A valine on a helix of calpastatin from Alphaproteobacteria sat at the heart of this site, with proline and leucine nearby and basic residues around the rim.

The target sequence: MPPAGIFFGQKKTGALPSWPLLAENIPGSPRLARAEQRPNGPEGIMAELQEFVQAQDRHWPQILAELRDGRKATHWIWYVFPQLDSLGRSQMARHFGLTGRDEAADYLAHPVLGPRLRDATELLLRHEDTAPEDILGPVDALKVRSCMTLFEAVPGAPGCFREVLNLLYAGQRCPVTREALT

The starting design, a 66-residue, three-helix minibinder: MDIYEELREELEDAYDFLSIRFPDEKAREYLLRWIRWRARRLAPDPPEREEIERELVRYVRHLFYQ

Predicted structure:
Amino acid sequence: MPPAGIFFGQKKTGALPSWPLLAENIPGSPRLARAEQRPNGPEGIMAELQEFVQAQDRHWPQILAELRDGRKATHWIWYVFPQLDSLGRSQMARHFGLTGRDEAADYLAHPVLGPRLRDATELLLRHEDTAPEDILGPVDALKVRSCMTLFEAVPGAPGCFREVLNLLYAGQRCPVTREALT
Amino acid sequence: MDIYEELREELEDAYDFLSIRFPDEKAREYLLRWIRWRARRLAPDPPEREEIERELVRYVRHLFYQ
């Protein structure tokens, strides 16, 4: 079972199954039914930094255990590896989104959140030989790339964010985050 | 909340994230990869895994056609 068959030219035992039935059943240009416009005012975007601490405190030992194992199993991505608020429209993504480089700098300067982000990031580096999709899944791997792209752009940021991008993401930055920061 | 309600919320969050950065076709591709990954993590045995995959694909079709 783990040595899955061939799909899209992949010979590895990656997580991509052969799904011709699914591809045939999905139209070329679907529209999502919940495409409601969300407010992007200040109150709808920001959690205070203490809310990040409180969310993390509920499950921090489990979050660390999953990162040490290189195998995310529970749901914490938004408040452990935050991204710009413009990169998601869900309640969690907007609530725990950061407004820009200045707020990311405040996050890094925070006496609890800064060290925690560095610790979590360094645990990912322990698994540099594992594809980030295999650690985090295909979507959360993209969220972490967005997070690392944001935080490497903070003046004076620790090098670990850049290291994750270079070693686990082949140097590829999140283009949407780069665009939003210019 | 039952497992399928949780899975649907996760799937909607994933699609929301993907739709901002990818055209619809590529976002769908990533969402199907997410479904496969998530079902495998939840149920490694093929009968149960395939049932989860089918339910999540049905939900994707509901989202895309509604």

Every structure was computed, as was each judgment that binding rose, fell or held; nothing was measured. That valine, target V139, met binder A14, F17, L18 and W34, while binder D13 and D16 formed salt bridges with target K143 and R89, respectively.

## L42N

L42N left predicted binding flat against the starting design, which stayed in place. Neither side chain at this helix 2 position held a lasting target contact, although the binder shifted and its Y30 reached target P138.

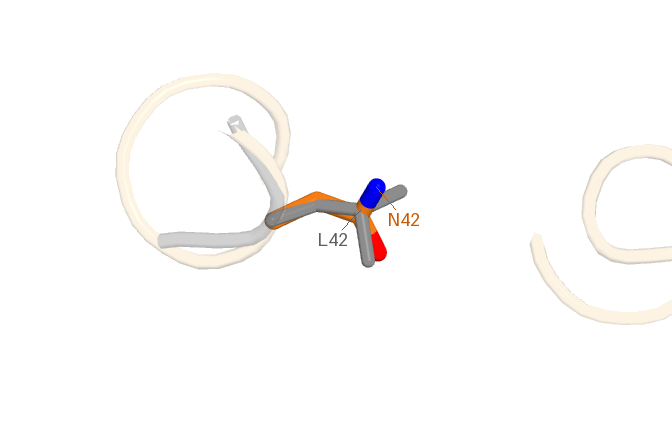
L42N, with no target residue close enough to draw; close-ups show old side chains in gray, new ones in orange and target residues in blue. Throughout, dashed lines are the polar contacts of just the one model drawn; the text counts only contacts that most of the models share.

## R33G

The R33G mutant was predicted to underperform the starting design and was dropped. The helix 2 arginine had rested against target P138, which glycine only grazed. Lost packing and glycine's poor helix propensity may both have contributed.

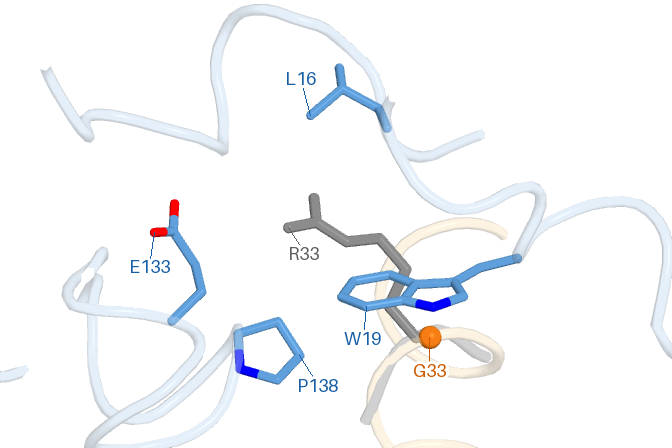
R33G with target L16, W19, E133 and P138.

## P23D

P23D was predicted to benefit binding and was carried forward. Neither residue at this loop position engaged the target. The binder resettled with its Y30 against target P138, but L42N had done that without benefit, so the contacts did not explain the gain.

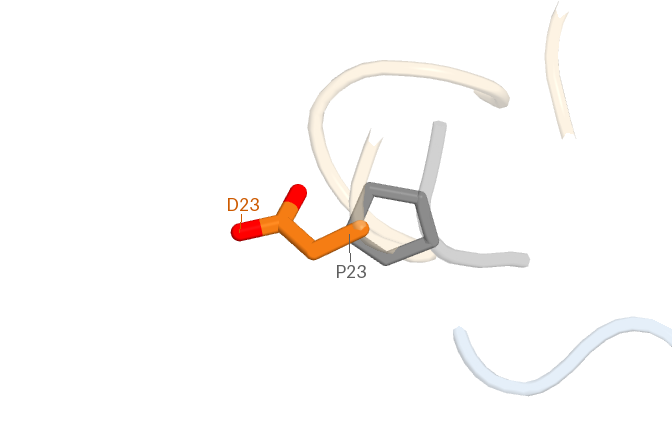
P23D, with no target residue near enough to show.

## E51R+R61Q

With E51R+R61Q, computed binding was essentially unaffected, and the pair was set aside. Both helix 3 positions lacked stable target contacts before and after. Binder Y59 came to lie against target W19, to no evident advantage.

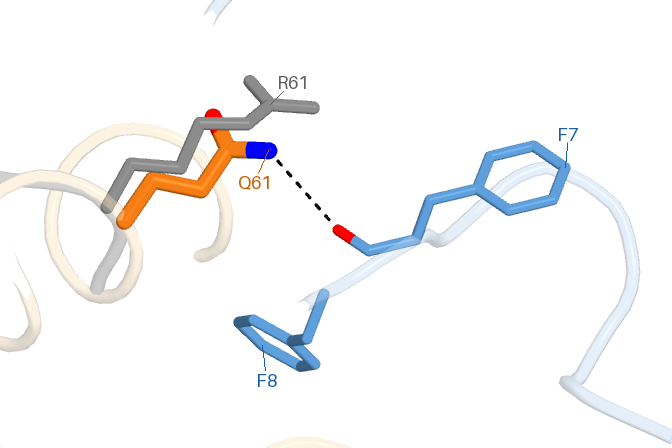
R61Q with target F7 and F8.

## F17R

The F17R mutant performed far worse in the prediction than the best design so far. On helix 1, phenylalanine had nestled among target Q83, V139, L142 and K143. Arginine hydrogen-bonded to target Q83 and S146 and reached L87 but left L142, while binder Y30 and R33 came off target P138. The new bonds probably could not repay placing a positive charge in a largely hydrophobic pocket beside a lysine.

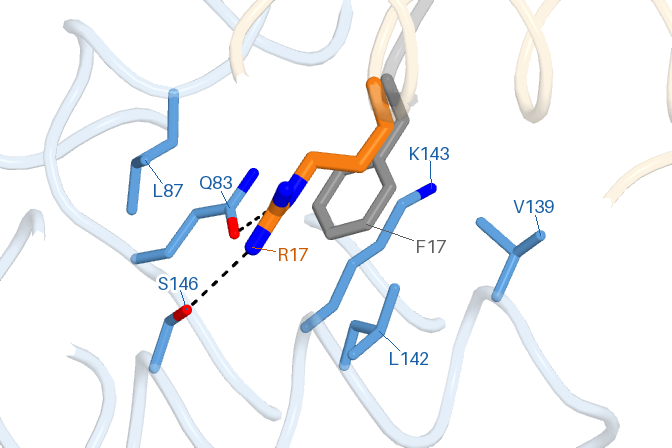
F17R with target Q83, L87, V139, L142, K143 and S146.

## W37F

The binder bearing W37F was predicted to stick better than the best design so far, and replaced it. Both rings at this helix 2 position lay against target L136, G137 and P138. The smaller may have fitted that stretch more comfortably, but the contacts left the cause open; binder E6 even lost a hydrogen bond to target H75.

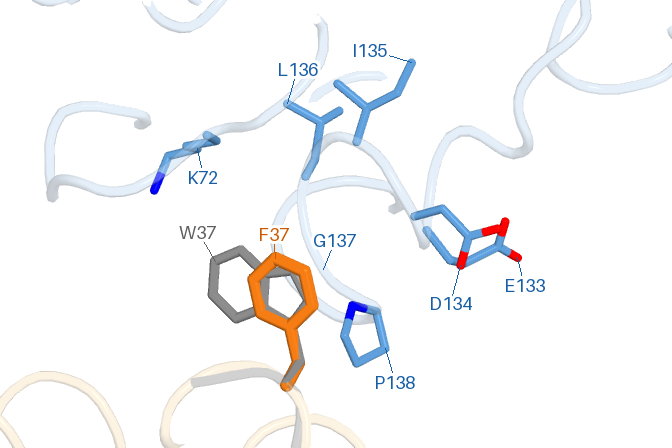
W37F with target K72 and E133 through P138.

## L42N on the new background

Added to P23D+W37F, L42N left modelled binding level and was not kept. The position again made no sustained target contact, and new packing between binder R28 and target W19 brought no apparent reward.

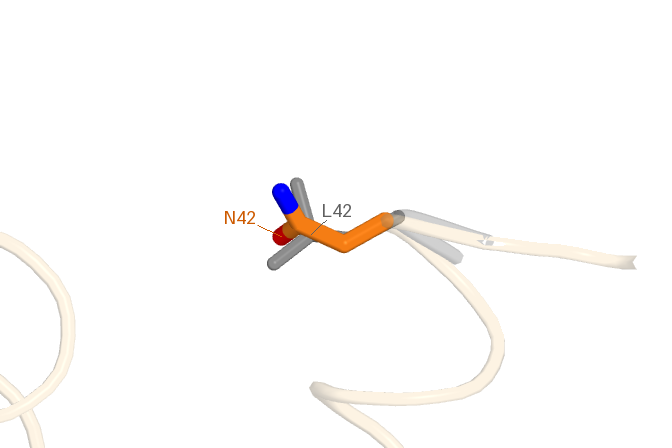
L42N, with no target residue within drawing range.

## R8Q+F17L

The R8Q+F17L mutant was computed to underperform the best design so far. Binder position 8 had no regular partner either way. Leucine at 17 retained target V139, L142 and K143 but lost Q83, and binder D16 lost its bond to the backbone of target R89, though hydrogen bonds formed elsewhere. Leucine plausibly underfilled the pocket, but its effect was not separated from R8Q's.

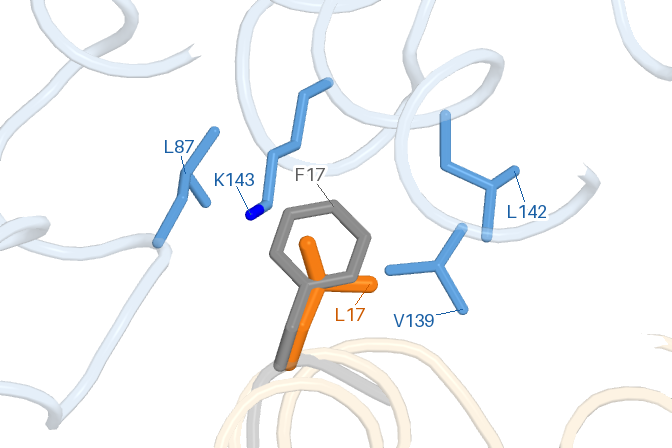
F17L with target L87, V139, L142 and K143.

## Y30I

Y30I was predicted to be neutral for binding and was left behind. The helix 2 tyrosine had spanned target P138 and L142, whereas isoleucine reached only P138. Binder W34 also settled onto that proline, perhaps compensating.

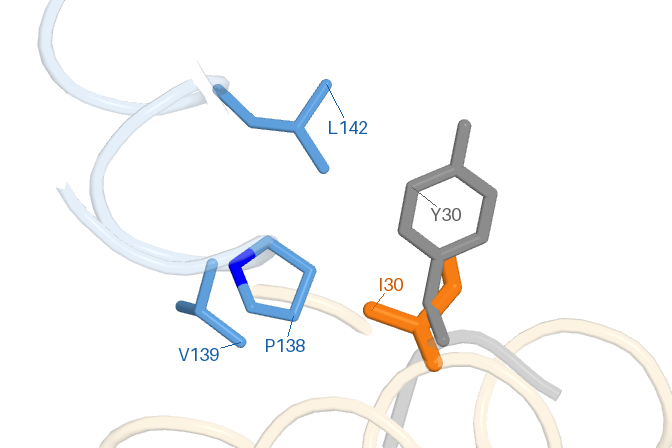
Y30I with target P138, V139 and L142.

## R41D+R61V

With R41D+R61V, predicted binding suffered, and neither mutation was kept. Binder R41 had leaned on target R71 despite their like charges, hydrogen-bonding to the backbones of target K72 and D134. Aspartate traded this for a salt bridge with R71, while the new valine merely brushed target F7. Arginine's reach to the backbone may have been worth more than charge pairing, though R41D was never tested alone.

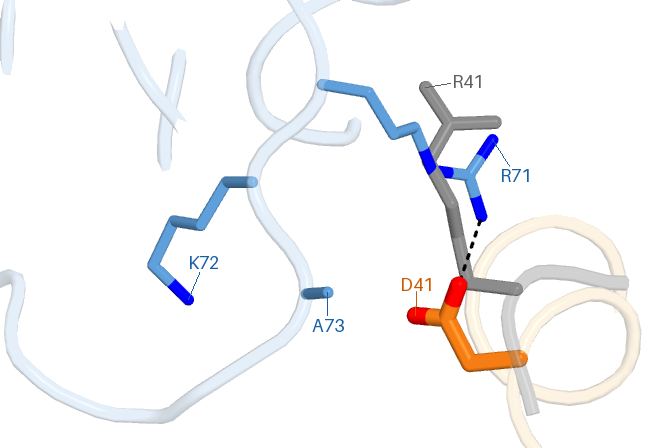
R41D with target R71, K72 and A73.

## I20R

In the model, the I20R mutant performed on par with the best design so far, which stood. Isoleucine had lain along the target loop at L87, G88 and R89. Arginine kept G88 and R89 and hydrogen-bonded to the backbone of target S86, a gain possibly offset by losing L87 and approaching R89's positive charge.

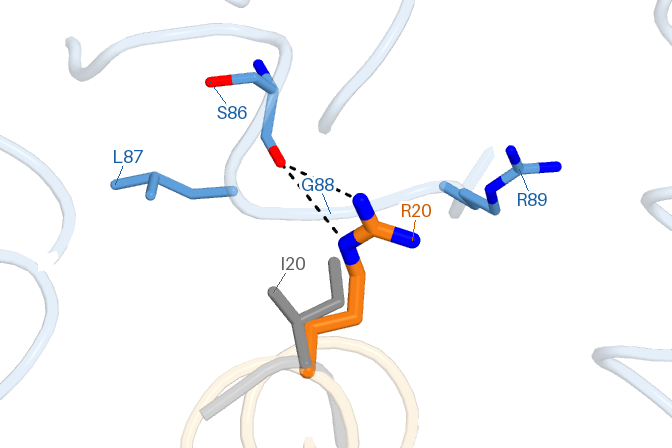
I20R with target S86, L87, G88 and R89.

## E9F+A39L

The binder bearing E9F+A39L was expected to stick better than the best design so far, and both mutations were retained. Neither position held the target consistently, before or after. As the binder shifted, its R21 gained a hydrogen bond to target Q83 and packing against V176, and its R41 bonded to the backbone of target I135, while its D13 stopped packing against target S90. The benefit was presumably indirect and could not be assigned to either mutation.

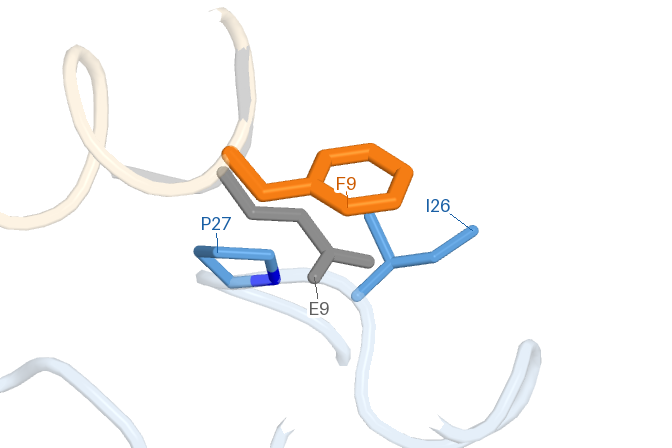
E9F with target I26 and P27.

## R21Q

R21Q left computed binding about flat and was not adopted. Arginine had bonded to target Q83 and the L87 backbone and rested on V176; glutamine only skimmed L87, C174 and V176. Binder F17 picked up target L87, which may have softened the loss.

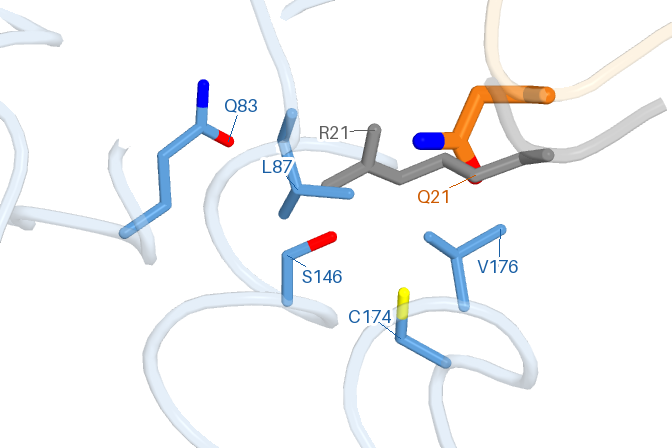
R21Q with target Q83, L87, S146, C174 and V176.

## E6N+L18R

The E6N+L18R mutant was predicted to fall far short of the best design so far. The asparagine scarcely reached target N25. Binder L18 had covered target V139, but arginine went to target L87 instead, packing there with a backbone-to-backbone hydrogen bond. Binder D16 lost its bonds to the backbones of target R89 and S90. A charge facing the valine could have displaced helix 1, although the paired mutations left that unproven.

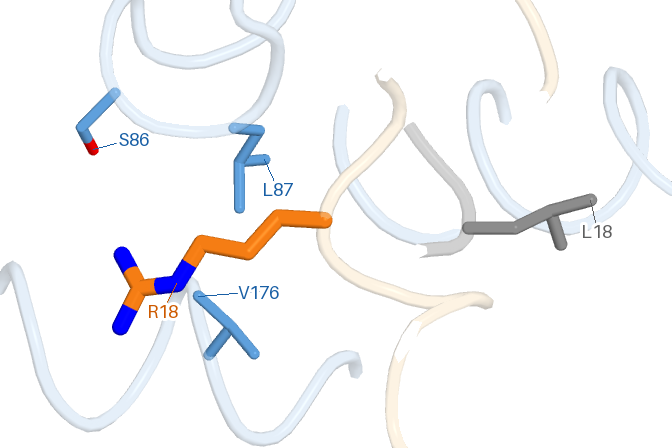
L18R with target S86, L87 and V176.

## R21H+R38E

With R21H+R38E, modelled binding was little changed, and the pair was not taken up. Histidine lay against target L87 and V176 without arginine's hydrogen bonds. Glutamate gave up binder R38's bond to the backbone of target A73 and only grazed target H75. Binder R41 took over the A73 bond, perhaps making up the difference.

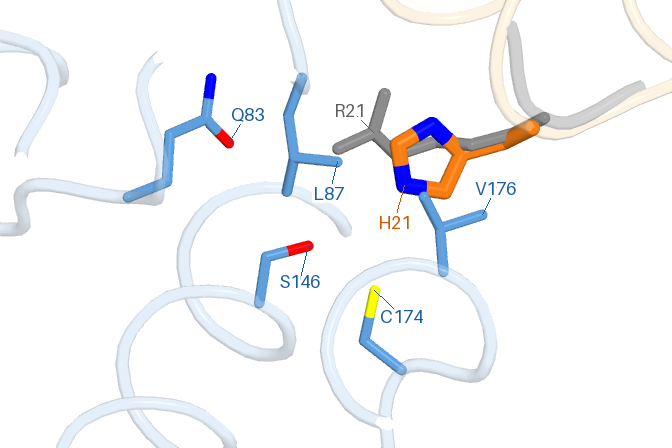
R21H with target Q83, L87, S146, C174 and V176.

## The design and its site

The overall best carried E9F+P23D+W37F+A39L and was predicted to bind far better than the start, with a confidently modelled interface.

Its sequence: MDIYEELRFELEDAYDFLSIRFDDEKAREYLLRWIRFRLRRLAPDPPEREEIERELVRYVRHLFYQ

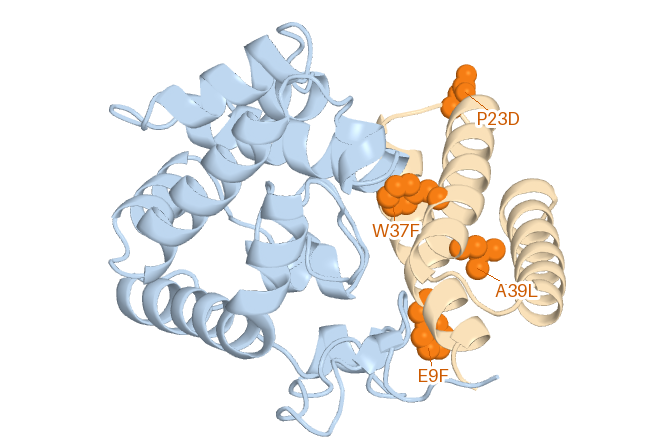
The final complex, with the target in pale blue, the binder in pale orange and side chains that differ from the start as orange spheres.

The predictions favored a hydrophobic centre: binder F17, L18 and W34 over target V139, with binder Y30, R33 and F37 around target P138. Phenylalanine was preferred at binder positions 17 and 37, while isoleucine sufficed at 30. At the rim, the best model kept binder D13 and D16, never varied, against target K143 and R89, and a long hydrogen-bond donor, binder R41, against the target backbone. Binder positions 20, 21 and 38 tolerated the replacements tried, and some gains came from outside the interface.

The predictions argued against arginine at binder position 17 and glycine at 33. Less certainly, since each came with a second mutation, they also disfavored leucine at 17, arginine at 18 and aspartate at 41.